# Nanobody mutations against the 2-O-methyltransferase NoeI

Target, NoeI from Bacteroidota (possibly a single domain): MNDKMLKRIIRKLKKYLGLIQVEQDLSVSGEVVLFDRNFSFHHKGSYLDTYSEIFNKQIYKFNPRSEKPIIIDCGANMGLSLLYFSLNYPNAKIFAFEPDNTVLPFLEKNIKSFGMKNVQLFKKAVWNNNEILKLYTDGGMGGSVVNNYNENQVPIEIEAIRLLDFIGDLHVDLLKMDIEGSEYGVIKDCESKLNQIDNLFVEYHSFIDREQKLDEILLLLKNNGFRYHLSQSYSRNSPFIDKDLVCESFDMAINIFAYK

Starting nanobody: QVQLQESGGGLVQPGGSLRLSCAASGSISSLNTMGWYRQVPGKERELVATIFGGAPLDFADSARGRFTISRGNAKNTVYLQMNNLKPEDTAVYYCWSSDLSNDYEETWGQGTQVTVSS

Folding the sequences together gives this model.
Amino acid sequence: MNDKMLKRIIRKLKKYLGLIQVEQDLSVSGEVVLFDRNFSFHHKGSYLDTYSEIFNKQIYKFNPRSEKPIIIDCGANMGLSLLYFSLNYPNAKIFAFEPDNTVLPFLEKNIKSFGMKNVQLFKKAVWNNNEILKLYTDGGMGGSVVNNYNENQVPIEIEAIRLLDFIGDLHVDLLKMDIEGSEYGVIKDCESKLNQIDNLFVEYHSFIDREQKLDEILLLLKNNGFRYHLSQSYSRNSPFIDKDLVCESFDMAINIFAYK
Amino acid sequence: QVQLQESGGGLVQPGGSLRLSCAASGSISSLNTMGWYRQVPGKERELVATIFGGAPLDFADSARGRFTISRGNAKNTVYLQMNNLKPEDTAVYYCWSSDLSNDYEETWGQGTQVTVSS
């Protein structure tokens, strides 16, 4: 009996005995009907988790102080956050940033499918400077830099915008920041304009190979008149002993809700 | 209503530089995108560069790396610094504004001629 056939038999027995849920391939792309429109996703597991956080738990819900709130969505991803904002704040002006070319086709399709007329999308990263970021990779994940001598690699170019400059004189009702590791540098650069922001959401990402900056972010927020609420987005079950990376390349993600 | 007035055009040799200025009259909101378009006779206007707040947003491929867009302290003036000019940069340059708070209403300047010739 080969291993493939044995695994099928075991799976059927576990399903019969109620010992496992039916496995699904959560890495697939696809579409779903959502609010009577097609929503496209690049990764089914990410869609399901993100939908639950945004729509079931409503983590981004806020009370706007103006009739036309300004929302800045840094890391719009496949657009579930944009859909939430568009549906719940139809008079808002929404500025969205997403640099990832693998996600952008899904995001653009969703903006069109739901007729999100109050969204302006920038295919740019938010950063602490206006520049083109170059990532050199030799098979590394997440854009790890591996320099082959003599520039034989074609870099991945990512346009970046200085968020401080973009904010300018705007009064921002909600700034959502989920940019996977650049949060401290960008928030620090924006310190002089934090007084222009009513509500600040930051998903802080901790990477095993980088210095943790959560304490510095919280101090910055405190010194600029914010109270904050923290909730875990991702953590290890037994942090003292579980040293392995569990989700992509980070060991913790913390949602920071900063308000005045 | 915003009104736009360009200045700084002229004749320059290849490799030279020019700085265009656009002065906005009236009150300009923080929700205005501003920028520059150019037009060669017989062709459509083409985007050169845009700015929102203090942040440069878009550049034509032909302008990237050679042109810089910036905003004055009072936000009523936008500058286009054009370096390493080439004959194909010869065009009428128009200042442009789009009011995001008023349905992206567009305003255009009258244009300033830039000629790159030896």

The site combined a hydrophobic patch on the target (Phe95, Phe122, Ile161, Phe166, Leu170) with charged neighbors (Lys124, Glu159, Asp165, Asp169). The nanobody initially covered the patch with Leu31 from CDR1, Phe52, Ala55 and Leu57 from CDR2, and Leu100 from CDR3. Its framework residues Arg64 and Lys75 formed salt bridges with target Glu159 and Asp169, respectively.

All structures and changes in binding described here were computed, not measured. Numbering is sequential along each chain and follows no antibody scheme. Each mutant was built on the incumbent, the best nanobody up to that point.

## Met34 to Ile, Gly53 to Asn, Ser101 to Gly

This mutant, altered once in each CDR, was favored by the calculation and became the incumbent. Gly53 had only grazed target Asp165, whereas Asn53 hydrogen-bonded to the target backbone at Phe166 and rested against Gly168. Neither Ile34 nor Gly101 made lasting contact. Elsewhere, nanobody Tyr104 gained a hydrogen bond to target Gln120, and Leu57 lost contact with target Phe166. The Asn53 amide was the likeliest contributor, but was not tested alone.

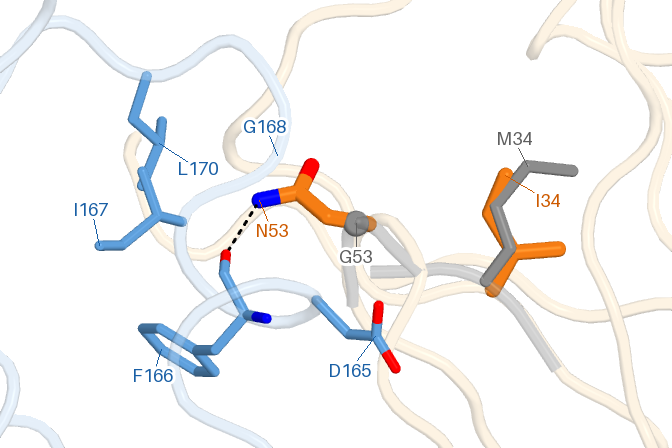
Gly53 to Asn and Met34 to Ile, with old side chains gray, new ones orange, and target residues, including Phe166 and Gly168, blue. Throughout, dashed lines are the polar contacts of just the one model drawn; a bond that most other predictions lack is treated as absent in the text.

## Leu57 to Met, Asp58 to Ser

The calculation was indifferent to this CDR2 pair, so the incumbent stayed. Met57 kept leucine's contacts and also reached target Ile161 and Phe166, but nanobody Ala55 lost Ile161, and Ser58 gave up a marginal contact with target Lys124. The gains and losses may have canceled.

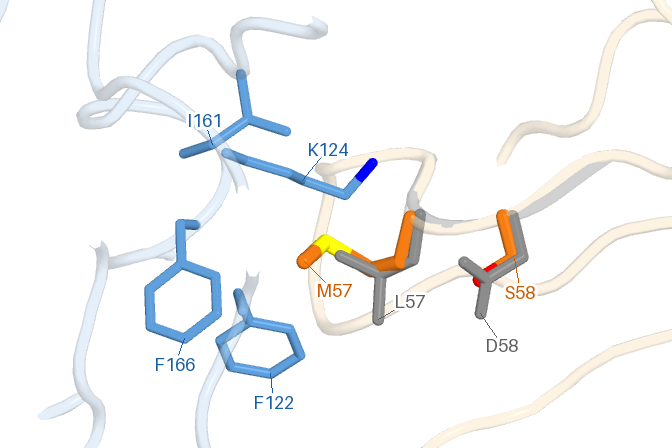
Leu57 to Met and Asp58 to Ser beside target Phe122, Lys124, Ile161 and Phe166.

## Leu31 to Ile, Asn53 to Tyr, Tyr104 to Ser

Together, these mutations were strongly disfavored and were discarded. The mutant could not be placed reliably on the target. Previously, Leu31 had leaned on target Phe95, while Asn53 and Tyr104 supplied hydrogen bonds. A bulky ring at 53 may have fitted poorly against the target backbone, although any of the three could have been responsible.

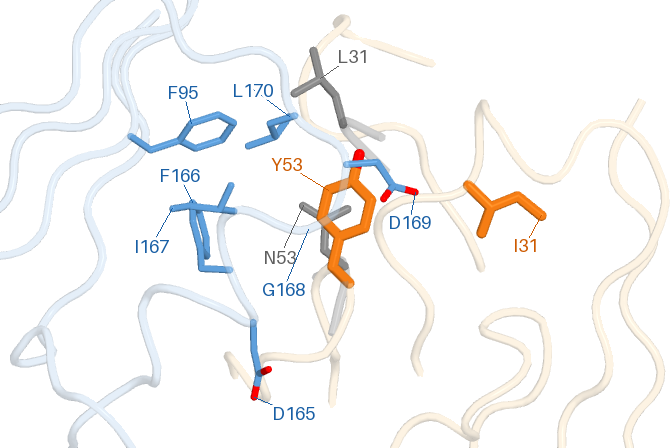
Asn53 to Tyr and Leu31 to Ile near target Phe95, Phe166 and Gly168.

## Pro56 to Ala, Leu100 to Trp, Tyr104 to Val

This combination was neither favored nor disfavored, and was not kept. In CDR3, Leu100 had bonded through its backbone to target Lys93; Trp100 instead spread across target Lys93, Phe95, Gln120 and Phe122. Val104 lost tyrosine's hydrogen bond. In CDR2, position 56 stayed peripheral, Asn53 gained a backbone partner in target Ile167, and Leu57 regained target Phe166. Broader contact thus brought no net predicted benefit.

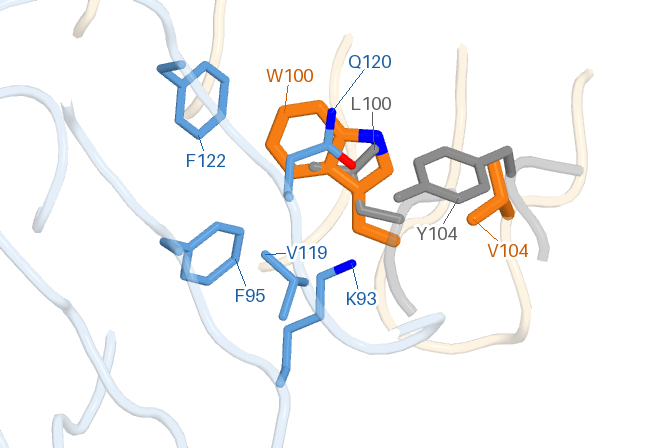
Leu100 to Trp and Tyr104 to Val with target Lys93, Phe95, Gln120 and Phe122.

## Gly54 to Asn

Replacing Gly54 with asparagine was favored by the calculation, giving a new incumbent. This CDR2 residue kept its backbone-to-backbone hydrogen bond with target Asp165 and now also laid a side chain against it. The added packing, or perhaps a less flexible loop, could explain the gain.

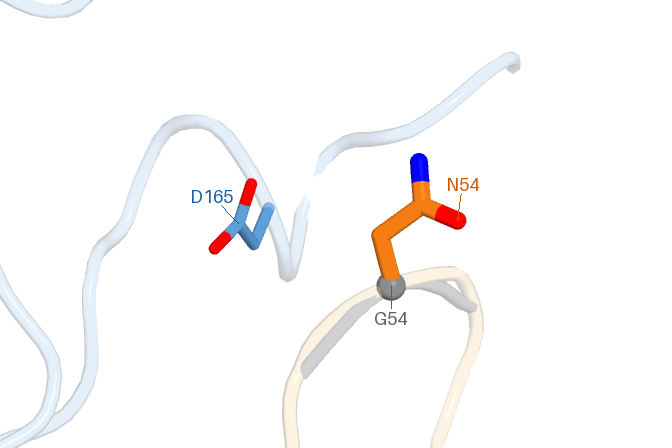
Gly54 to Asn beside target Asp165.

## Phe52 to Lys, Asn53 to Thr, Ala55 to His

The calculation heavily disfavored this CDR2 mutant, and the incumbent stood. No dependable binding geometry emerged. Phe52 had covered target Phe95, Phe166 and Leu170, and Ala55 had nestled against target Ile161, Asp165 and Phe166. Burying a charge, crowding alanine's space and removing the Asn53 amide were all plausible costs.

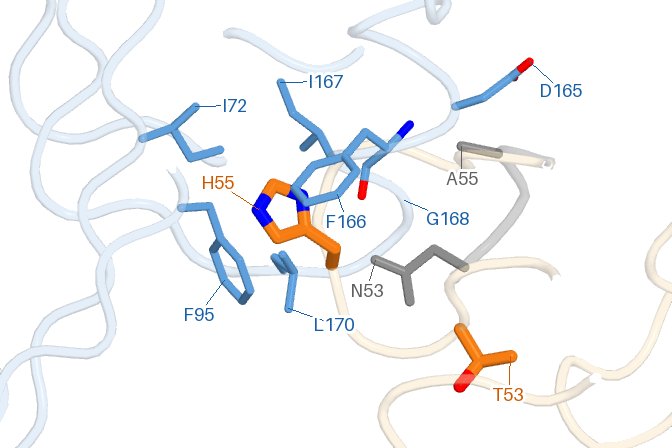
Ala55 to His and Asn53 to Thr, overlaid on the earlier pose, near target Phe95, Asp165 and Phe166.

## Leu100 to Asn

Asparagine in place of Leu100 left the prediction essentially unchanged and was not adopted. A hydrogen bond to target Gln120 replaced the one to target Lys93, suggesting that this CDR3 position did not require a hydrophobic side chain.

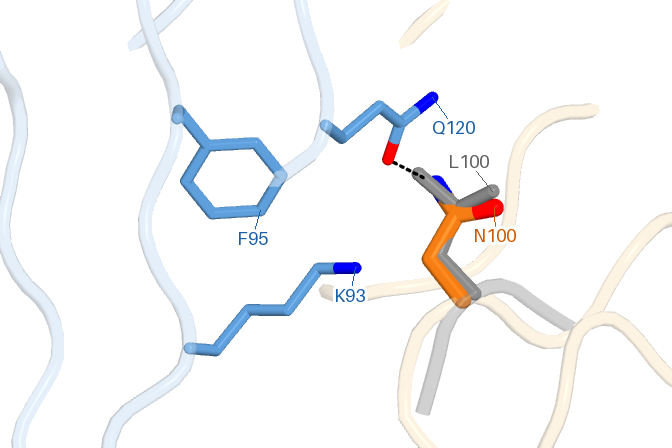
Leu100 to Asn with target Lys93, Phe95 and Gln120.

## Leu57 to Ala

Shortening Leu57 to alanine was sharply disfavored, so leucine remained. It had rested on target Phe122 and bonded through its backbone to target Lys124, whereas the mutant had no trustworthy placement. Since alanine could offer the same backbone bond, the loss of hydrophobic bulk from CDR2 was the probable cause.

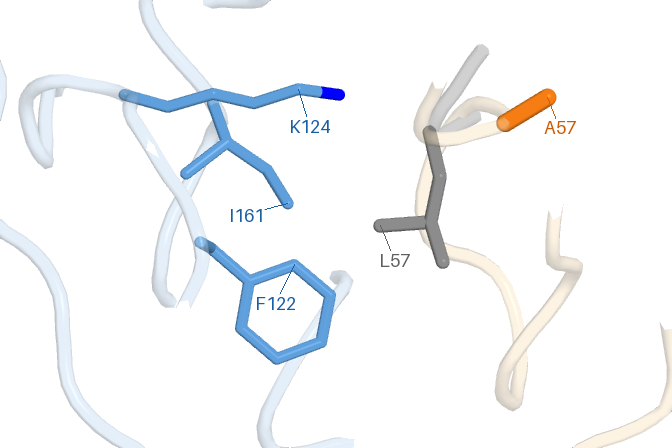
Leu57 to Ala near target Phe122, Lys124 and Ile161.

## Phe52 to Met, Ala55 to Asn, Leu57 to Glu

This set was also strongly disfavored and dropped. The modelled complex was too uncertain to yield contacts. Removing an aromatic ring and presenting polar or charged groups to the target's phenylalanines probably undermined CDR2 packing, though the individual effects could not be separated.

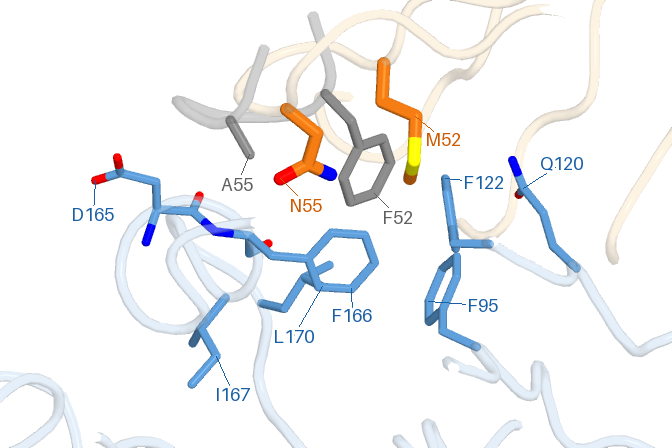
Phe52 to Met and Ala55 to Asn with target Phe95, Phe122, Phe166 and Leu170.

## Leu57 to Ile

With isoleucine at 57, the calculation showed no preference, and the incumbent was retained. Ile57 preserved the contacts with target Phe122 and Lys124 and added target Phe166. An equally large aliphatic side chain apparently served just as well.

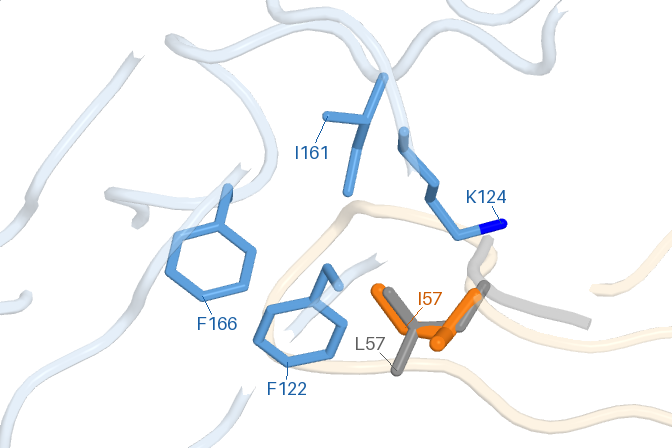
Leu57 to Ile beside target Phe122, Lys124 and Phe166.

## Thr33 to Ile, Ser98 to Gln

The calculation favored this pair, in CDR1 and CDR3, and the mutant became the incumbent. Neither position steadily touched the target before or after. Elsewhere in the nanobody, Asp58 gained a salt bridge with target Lys124, Leu100 settled against target Gln120, and Tyr104 hydrogen-bonded to the target backbone at Val119. The mutations may have acted indirectly by adjusting the loops.

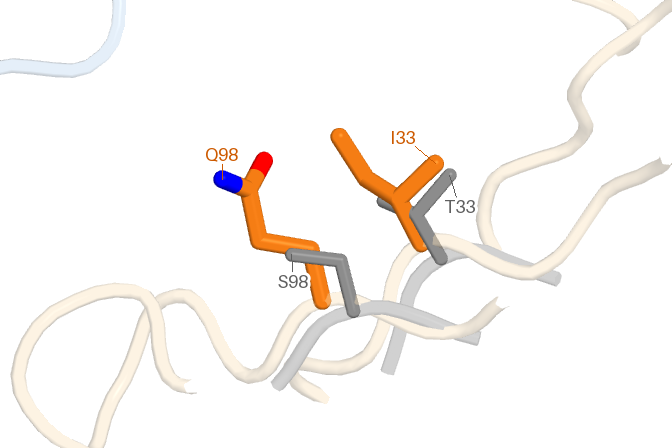
Thr33 to Ile and Ser98 to Gln, with no target residue close enough to draw.

## Ala55 to Thr, Leu100 to Asn, Tyr104 to Arg

These mutations were disfavored by a wide margin and were not carried forward. No convincing complex was predicted. Tyr104 had been hydrogen-bonding to target Lys93 and the backbone of target Lys117 and Val119. Because Asn100 had been tolerated in an earlier incumbent, suspicion fell on branched threonine crowding the CDR2 interface, or on arginine sitting near the target's positive Lys93.

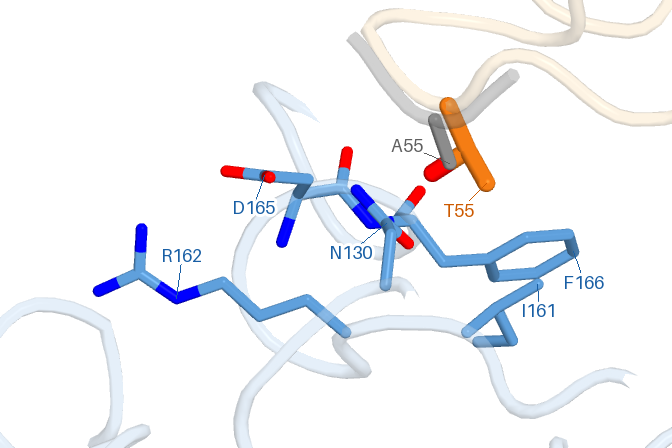
Ala55 to Thr near target Ile161, Asp165 and Phe166.

## Ser30 to Glu, Leu57 to Val

This mutant came out level with the incumbent, which stayed. In CDR1, Glu30 lay against target Leu170, which serine had only brushed. Val57 stopped packing against target Lys124 but kept the hydrogen bond to it and the contact with target Phe122, so valine seemed large enough.

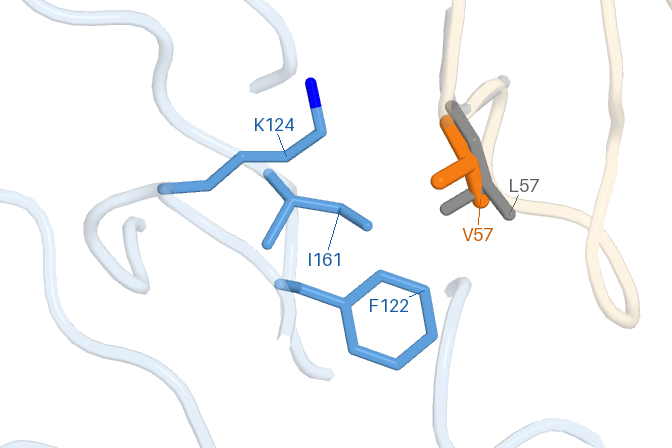
Leu57 to Val with target Phe122, Lys124 and Ile161.

## Ser30 to Gly, Tyr104 to His

The calculation neither favored nor disfavored this pair, leaving the incumbent in place. Position 30 remained marginal. His104 lost tyrosine's hydrogen bonds and merely skimmed target Lys93 and Gln120, suggesting that those bonds contributed little overall.

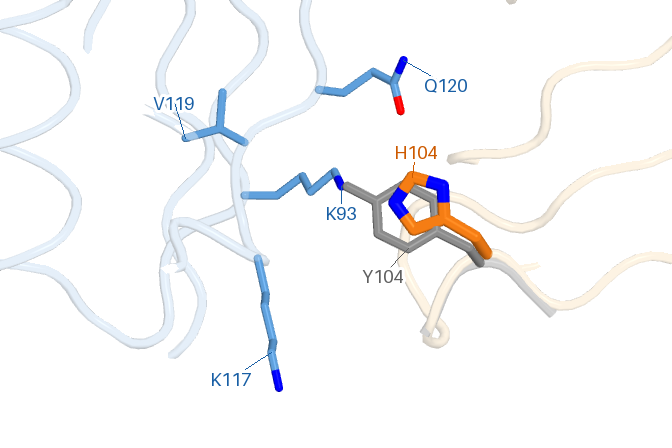
Tyr104 to His beside target Lys93, Lys117, Val119 and Gln120.

## The best design and what the target wants

The best design carried Thr33 to Ile, Met34 to Ile, Gly53 to Asn, Gly54 to Asn, Ser98 to Gln and Ser101 to Gly. It was strongly favored over the starting nanobody, and its interface was predicted with confidence.

Final nanobody: QVQLQESGGGLVQPGGSLRLSCAASGSISSLNIIGWYRQVPGKERELVATIFNNAPLDFADSARGRFTISRGNAKNTVYLQMNNLKPEDTAVYYCWSQDLGNDYEETWGQGTQVTVSS

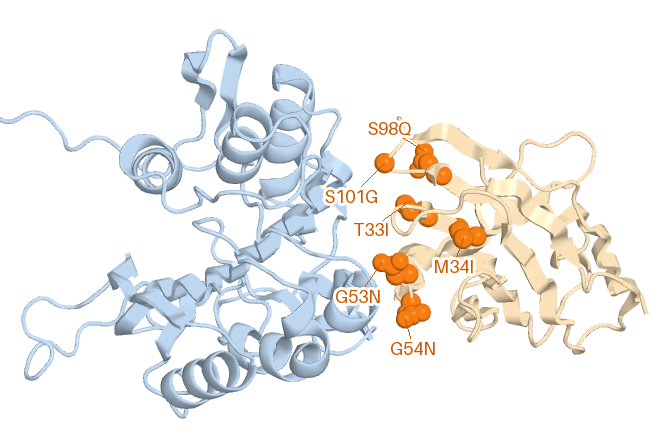
The final complex, with the target pale blue, the nanobody pale orange and the mutated side chains as orange spheres.

The predictions favored an interface carried by CDR2. Position 57 needed an aliphatic side chain against target Phe122: leucine, isoleucine, methionine and valine all served, but alanine did not. Asparagine was preferred to glycine at 54, beside target Asp165. Combined mutations gave less direct support for aromatic Phe52 on the hydrophobic patch, Asn53 against the target backbone and small Ala55 next to target Phe166.

Around this core, nanobody Leu31 lay on target Phe95, and Asp58, Arg64 and Lys75 formed salt bridges, though none was tested alone. Positions 30, 100 and 104 tolerated varied side chains without predicted gain, while the noncontacting pair Ile33 and Gln98 was favored. Above all, the predictions argued against trimming position 57 to alanine and, more tentatively, against replacing Phe52 or Asn53, enlarging Ala55, or placing charge on the hydrophobic patch.